The starting design is an antibody Fv that sits on a mostly helical face of its target, the plant large ribosomal subunit protein eL30. All structures and binding outcomes here are computed predictions, and none comes from an experiment.

Starting design: VH: QVQLQQSGPRLVRPSQTLSLTCAISGDSISSTYTIWSWIRQSPSRGLEWLGRTVYHKSRFNDYAVSVKSRITVNPDTSRNQFTLQLNSVTPEDTALYYCARTSFRKGKFKHAFDYWGQGTLVTVSS VL: QSALTQPASVSGSPGQSITISCTGTSSDDGLKFEFSWYQQHPDKAPKVLLYEVNKRPSGVSSRFSGSKSGNTASLTISGLQAEDQADYHCSSLVIFLGWVFGGGTKLTVL

Target: MVAAKKTKKTHESINSRLALVMKSGKFTLGYKTVLESLRSNKGKLIIIANNCPPLRKSEIEYYAMLAKVGVHHYNGNNVDLGTACGKYFRVCCLSIIDAGDSDIIKSIPGDH

The predicted pose of the binder on its target:
């Protein structure tokens, strides 16, 4: 706990931005619904945990590039990302559909 | 300078498999951010995208819904080429077939077909 | 999902401007239309004229310009010349469905 709180503000800043999305925005969690958000052109930013299976990660990256949707590689595993989303389950990837009150889309590299 | 050279038979009988090859020079079939497609053209349907092969950390193949049950696009990295196989052809598959390249990277004619093969007119007749 | 609709033919006189339209169906919720345009002379492969709606590759004349409004893209050819007589195709990427093409427009220079 204490060691994790000594990480740079950038990591904690994304977690705070995610929490605000979870409270005020629209999102989907998990591999299949992330792909569906890209298929329907509703996803605005994709976040992938660092231990997402390589084939799934590559597939998400490929379809995100076709859809012109940015991908952020989260500096943490699916437990860390799940916790950042306020969930009691692992999250390997997620799609932000509406950032709500969060500035996460503007502040995180995904504008390519 | 990228060049796409097509080859393959020009006459195929109904129910057989249409098979064409696109040889690539000046680029690699394994170039990341680069999409390699087959497109056909007929008077009744105009230009019609059939499918693609893409290498981006993994190999991805995507096919048009209209042909998805009959089509395979096969990359051959050792020969720097890719093939079209279309099974169970009918006279409606008679068309001028092109291979073409595009990219999903900025500065590379993003999502436009910037290089085309010379075209192969394939006739399907009984 | 959606076909792109183009007029079958257009015509113009040398020196004039003409516009070719390309309209996607409005039935596709959430799809982005990033139009590209191709010129095709008889017995030749298509050649890209415009990508990303209005961007012109090196070597394509500034007489070719593009615009978009909603699901409709427009190709404008100014200072029409005899060599502009060709077929013109519009295209757009549709995610997971791949590429769609318009039916093509035959331009005749009178």
């Amino acid at each position: 706990m204490v060691a994790a709180k000594k990480t740079k503000k950038t990591h904690e800043s994304i977690n705070s931005r995610l929490a605000l999305v979870m409270k005020s925005g629209k999102f989907t969690l998990g591999y299949k619904t992330v792909l569906e958000s890209l298929r329907s052109n509703k996803g605005k930013l994709i976040i992938i945990a660092n231990n997402c299976p390589p084939l799934r990660k590559s597939e998400i990256e490929y379809y995100a590039m076709l859809a012109k949707v940015g991908v952020h590689h989260y500096n943490g595993n699916n437990v860390d990302l799940g916790t950042a989303c306020g969930k009691y389950f692992r999250v390997c990837c997620l799609s932000i559909i509406d950032a709500g009150d969060s500035d996460i889309i503007k502040s995180i590299p995904g504008d390519h | 300078q990228v060049q796409l050279q097509q080859s393959g038979p020009r006459l195929v009988r109904p129910s057989q498999t249409l098979s064409l090859t696109c040889a690539i020079s000046g680029d690699s079939i394994s170039s990341t951010y680069t999409i390699w497609s087959w497109i056909r053209q007929s008077p009744s349907r105009g230009l019609e995208w059939l499918g693609r092969t893409v290498y981006h950390k993994s190999r991805f193949n995507d096919y048009a819904v209209s042909v998805k049950s009959r089509i395979t696009v096969n990359p051959d990295t050792s020969r720097n080429q890719f093939t079209l196989q279309l099974n169970s052809v009918t006279p409606e598959d008679t068309a001028l077939y092109y291979c073409a390249r595009t990219s999903f990277r900025k500065g590379k004619f993003k999502h436009a077909f910037d290089y085309w093969g010379q075209g192969t007119l394939v006739t399907v007749s009984s | 999902q959606s076909a792109l609709t183009q007029p079958a033919s257009v015509s113009g006189s040398p020196g004039q401007s003409i516009t070719i339209s390309c309209t996607g169906t409005s039935s596709d919720d959430g799809l982005k239309f990033e139009f590209s345009w191709y010129q095709q002379h008889p017995d030749k492969a298509p050649k890209v004229l415009l990508y990303e709606v209005n961007k012109r590759p090196s070597g394509v004349s500034s007489r070719f310009s593009g615009s978009k409004s909603g699901n409709t893209a427009s190709l404008t050819i100014s200072g029409l010349q005899a060599e502009d007589q060709a077929d013109y195709h519009c295209s757009s990427l549709v995610i997971f469905l791949g590429w769609v093409f318009g039916g093509g427009t035959k331009l005749t220079v009178l």

Binder residues carry HC (heavy chain) or LC (light chain), and all others belong to the target. Numbering runs sequentially along each chain.

CDR-H2 lies along the target helix from S58 to M65, with HC R52, HC V54, HC H56 and HC F60 gathered around Y62. CDR-H3 covers M65 and L66. CDR-L3 reaches R39, Y63, L66 and A67, while CDR-L1 meets the loop residues N41 and K68. This design is the first reference, and each step is made from the current reference and compared with it.

Step 1 combines HC H56R with HC F60D and is predicted to bind far worse. In the reference, HC H56 rests against E61, Y62 and M65, and HC F60 against S58, E59 and Y62. The variant has no reliable pose. Two rings beside Y62 become charged side chains, and the aspartate may repel E59, but their effects cannot be separated.

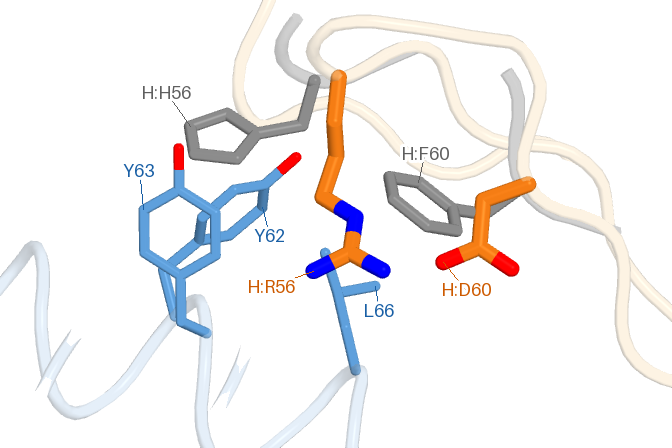
HC H56R and HC F60D near target Y62, Y63 and L66, with the old binder laid onto the new pose, old side chains in gray, new ones in orange and target residues in blue. Only one of the repeated predictions is pictured each time, with dashes for its possible hydrogen bonds; a bond that most other predictions lack is treated as absent in the text.

Step 2, HC K57S, leaves predicted binding about the same. The lysine forms a salt bridge with E61, whereas serine only grazes target S58 and E61, and LC E34 also stops packing against K68. The bridge to E61 seems to be worth little, as is common for exposed ion pairs. The reference keeps lysine.

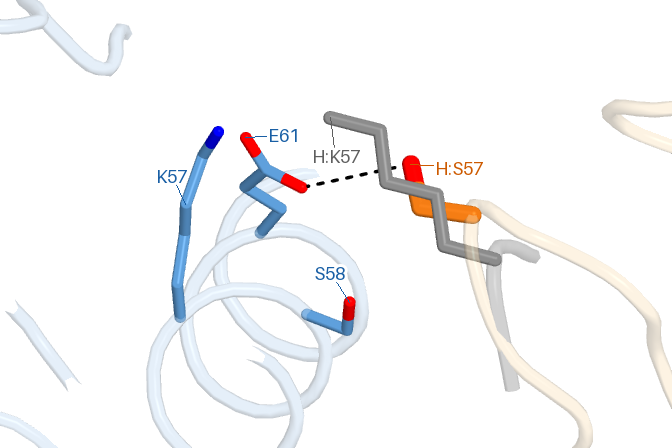
HC K57S beside target K57, S58 and E61.

Step 3 makes HC H56L, which is expected to reduce affinity. Histidine contacts E61, Y62 and M65, and the leucine variant cannot be placed with confidence. A flat, polar ring may suit this mix of acidic, aromatic and nonpolar neighbours better than a branched hydrocarbon does. Histidine stays.

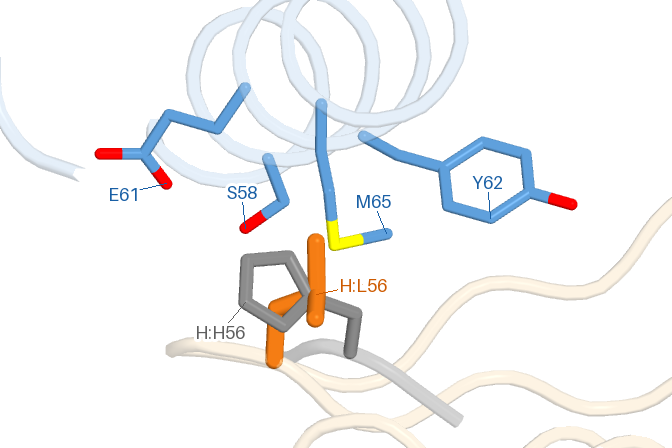
HC H56L among target S58, E61, Y62 and M65.

With HC V54I in step 4, the design is predicted to bind worse. Valine sits against Y62, and isoleucine is larger by just one carbon. There may be little spare room beside the tyrosine, although the new pose is too uncertain to show a clash. The mutation is dropped.

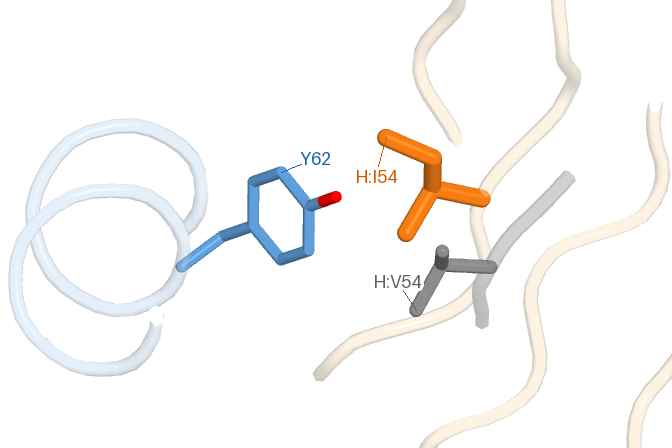
HC V54I next to target Y62.

Step 5 pairs HC H111D with LC K32V, and affinity is expected to fall. Beforehand, HC H111 leans on L66 and LC K32 on N41. Afterwards there is no dependable pose, so the contacts cannot say whether the added acid or the branched valine is responsible. The reference is unchanged.

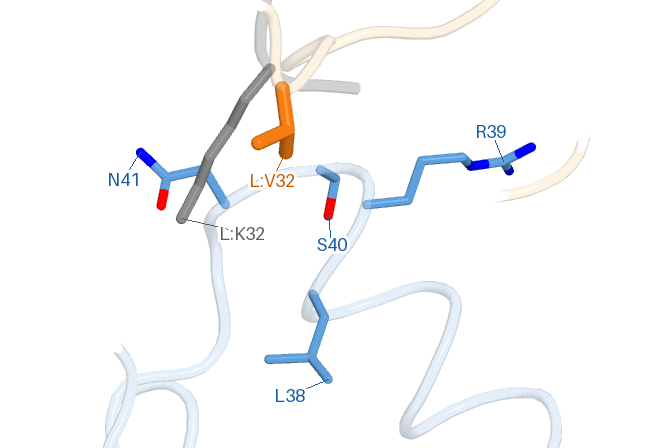
LC K32V near target L38, R39, S40 and N41, with the old binder laid onto the new pose.

Step 6, LC L31I, makes no clear difference to predicted binding. Leucine only brushes N41, and isoleucine holds no lasting contact with the target. Swapping similar side chains at the rim probably leaves little to gain or lose, and leucine is retained.

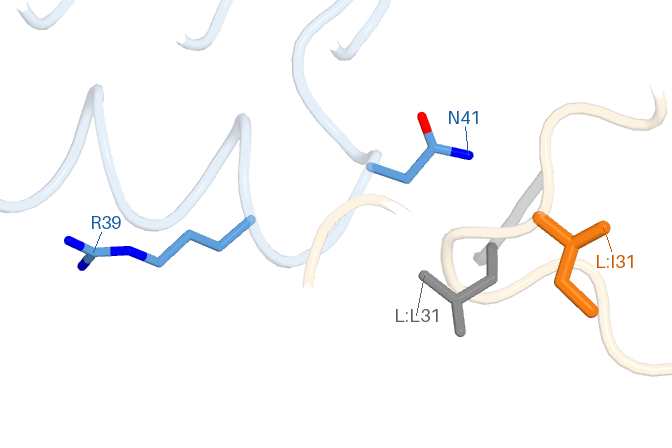
LC L31I with target R39 and N41.

Step 7 introduces LC K32P and is predicted to bind better. Proline gives up most of the lysine's contact with N41, but the surroundings shift. LC F33 now packs against A67, the backbone of LC D28 hydrogen-bonds to R39, and HC H111 hydrogen-bonds to the backbone of L66, while HC F60 loses touch with E59. Proline restricts the backbone, so it may hold CDR-L1 in a shape that seats its neighbours well. This variant becomes the reference.

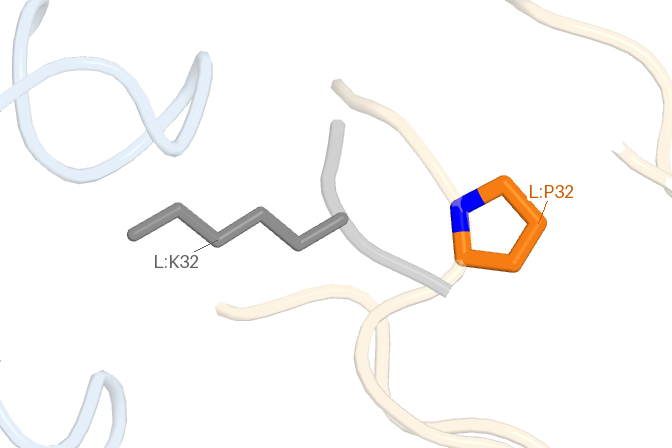
LC K32P, with the old binder laid onto the new pose and no target residue near enough to draw.

In step 8, HC F109I is expected to reduce affinity sharply. This CDR-H3 phenylalanine covers M65 and L66, and its backbone hydrogen-bonds to K68. No trustworthy pose emerges with isoleucine. Hydrophobicity alone appears insufficient, perhaps because it takes a broad ring to span both nonpolar residues. Phenylalanine is kept.

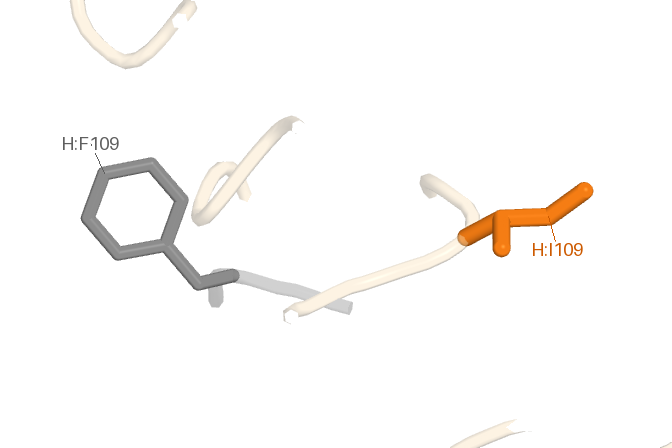
HC F109I, with the old binder overlaid on the new pose and no target residue within drawing range.

Step 9 makes HC F60Q and LC F96N together and is predicted to bind much worse. In the reference, HC F60 lies against S58 and Y62, and LC F96 nestles among L35, L38, R39 and Y63. The variant's placement is uncertain. Smaller polar amides would plausibly cover both patches poorly, though the share of each mutation is unknown. Neither is carried forward.

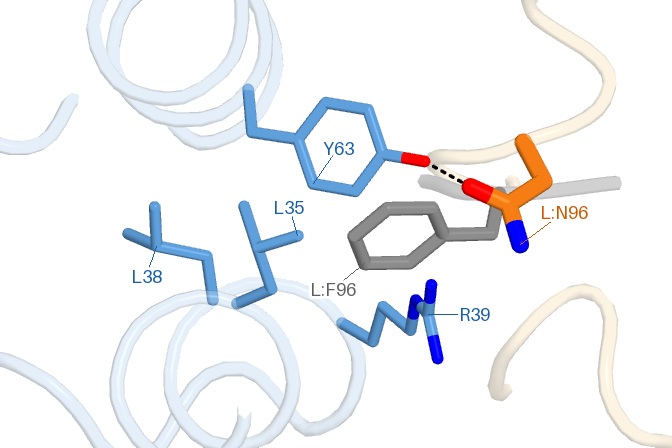
LC F96N among target L35, L38, R39 and Y63.

Step 10, HC S58R, is expected to enhance affinity. The serine hardly reaches target S58. Arginine packs along target L55 and S58, and hydrogen-bonds to both, using the backbone in the case of L55. Nearby, HC H56 picks up contact with Y62 and HC F60 with E59. The long side chain seems to extend the hold of CDR-H2 along the helix, and the mutation enters the reference.

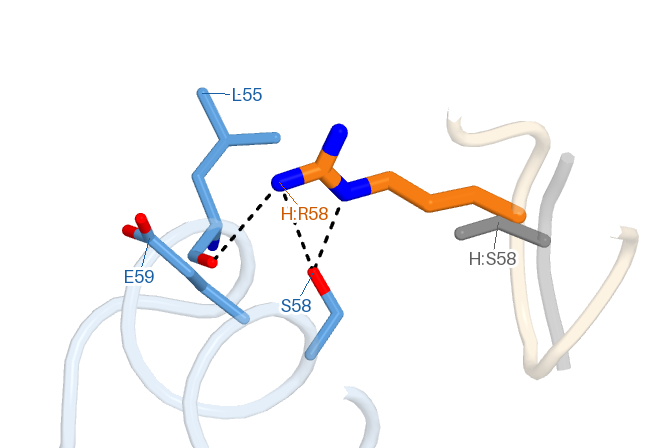
HC S58R beside target L55, S58 and E59.

Step 11 combines HC V54A with LC I95L, and the pair is predicted to bind better. Alanine retains only a trace of the valine's contact with Y62. LC L95 keeps Y63 and L66 and trades A67 for L38 and R39, so it now bridges two helices. HC I35 also gains contact with M65. Leucine's different branching and extra room beside Y62 could both help, but neither is isolated. Both mutations are carried forward.

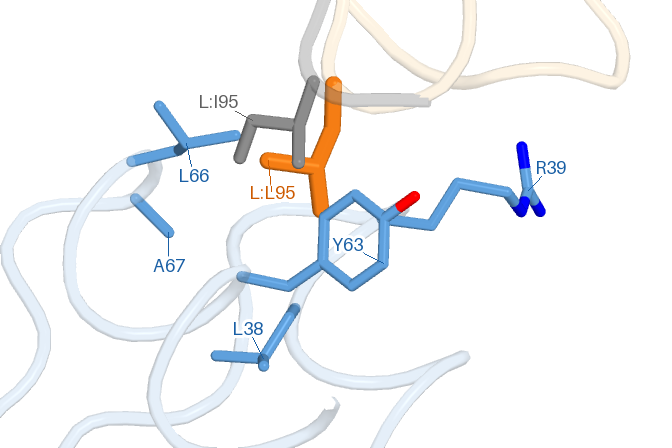
LC I95L among target L38, R39, Y63, L66 and A67.

In step 12, HC H111D and LC D28R together are expected to enhance affinity. The histidine's hydrogen bond to the L66 backbone and its packing against K68 give way to a salt bridge from aspartate to K68. LC residue 28 only skims R39 before and after, and HC I35 loses M65. The new ion pair is a plausible contributor, yet the same aspartate was part of the unfavourable pair in step 5, so the partner mutation or the background must matter. This variant is the new reference.

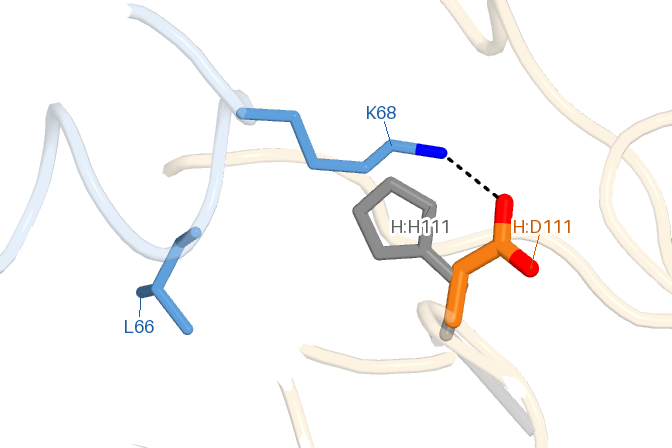
HC H111D with target L66 and K68.

Step 13, LC F96Y, is predicted to bind worse. Phenylalanine contacts both R39 and Y63, whereas tyrosine keeps only R39. The sole chemical difference is a hydroxyl, which may be too bulky or too polar for this site and draw the ring away from Y63. The reference retains phenylalanine.

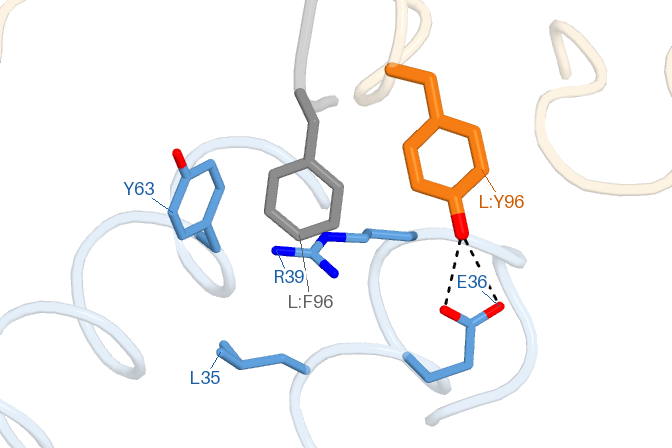
LC F96Y near target L35, E36, R39 and Y63.

Step 14 joins HC H56Y with HC F60R, and a large drop in affinity is expected. Tyrosine keeps the histidine's partners, E61, Y62 and M65. HC R60 still lies against S58 and Y62, and adds a hydrogen bond to the target S58 backbone and a salt bridge with E59. However, HC R58 also turns to E59 and lets go of target L55 and S58. The new polar contacts apparently fail to repay the lost ring and the displaced neighbour, though the tyrosine may share the blame. Both mutations are set aside.

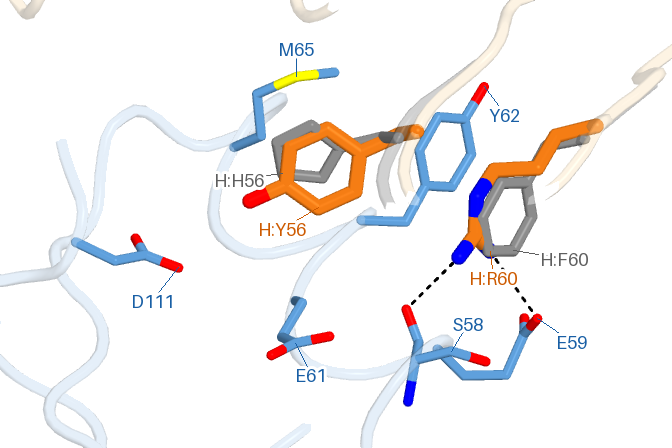
HC F60R and HC H56Y with target S58, E59, E61, Y62, M65 and D111.

With HC F60K and LC F96Y, step 15 is predicted to bind far worse. The original rings cover S58, E59 and Y62 on the HC side and R39 and Y63 on the LC side, and the variant has no convincing pose. LC F96Y alone costs less in step 13, which suggests that the flexible, charged lysine adds a penalty of its own. The reference stands.

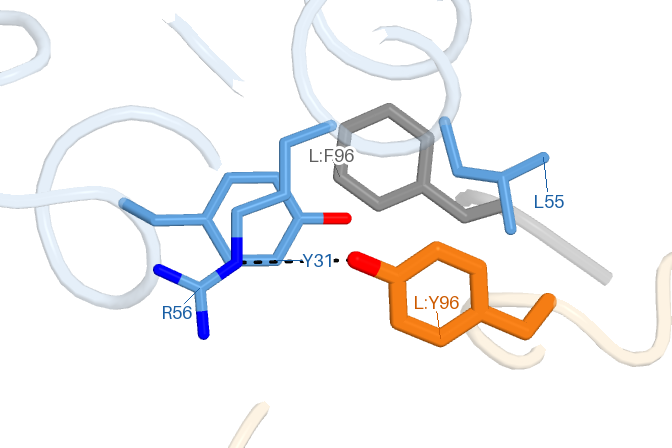
LC F96Y with target Y31, L55 and R56, the old binder laid onto the new pose.

Step 16 makes HC F60N, which is expected to reduce affinity greatly. Asparagine touches Y62 but no longer reaches S58 or E59. HC R58 loses its packing against L55 and its hydrogen bond to target S58, and HC K57 loses its bridge to E61. New contacts from HC I35 to M65 and from HC F109 to K68 do not compensate. This single mutation suggests that the phenylalanine both covers the helix and supports its CDR-H2 neighbours, and it stays in place.

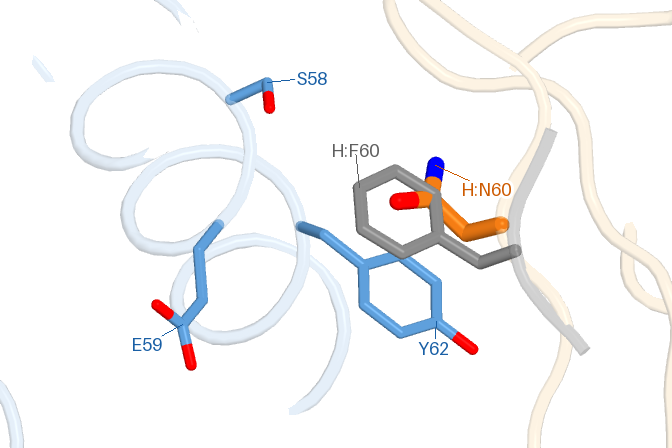
HC F60N beside target S58, E59 and Y62.

The best design in the series is the reference from step 12, which is predicted to bind far better than the start. It carries HC V54A, HC S58R, HC H111D, LC D28R, LC K32P and LC I95L.

Final design: VH: QVQLQQSGPRLVRPSQTLSLTCAISGDSISSTYTIWSWIRQSPSRGLEWLGRTAYHKRRFNDYAVSVKSRITVNPDTSRNQFTLQLNSVTPEDTALYYCARTSFRKGKFKDAFDYWGQGTLVTVSS VL: QSALTQPASVSGSPGQSITISCTGTSSRDGLPFEFSWYQQHPDKAPKVLLYEVNKRPSGVSSRFSGSKSGNTASLTISGLQAEDQADYHCSSLVLFLGWVFGGGTKLTVL

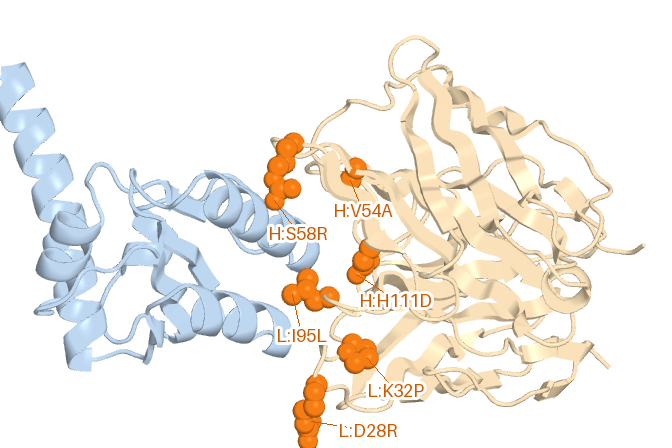
The whole final complex, with the target in pale blue, the binder in pale orange and the side chains that differ from the start as orange spheres.

Against this target, the predictions favor well-fitted rings and nonpolar side chains over Y62, Y63, M65 and L66. That means phenylalanine at HC 60, HC 109 and LC 96, and histidine at HC 56. A small alanine at HC 54 and a leucine at LC 95 that reaches L38 and R39 are favored as a pair.

Around that core, they favor arginine at HC 58 to hold target L55 and S58, and proline at LC 32, probably for loop shape. K68 ends up in salt bridges with HC D111, LC E34 and LC E52, although the aspartate's predicted benefit appears only alongside LC D28R. HC 57 and LC 31 tolerate the substitutions tried.

The changes to avoid are polar or charged replacements for HC F60, aliphatic replacements for the rings at HC 56 and HC 109, a hydroxyl on LC F96 and extra bulk at HC 54.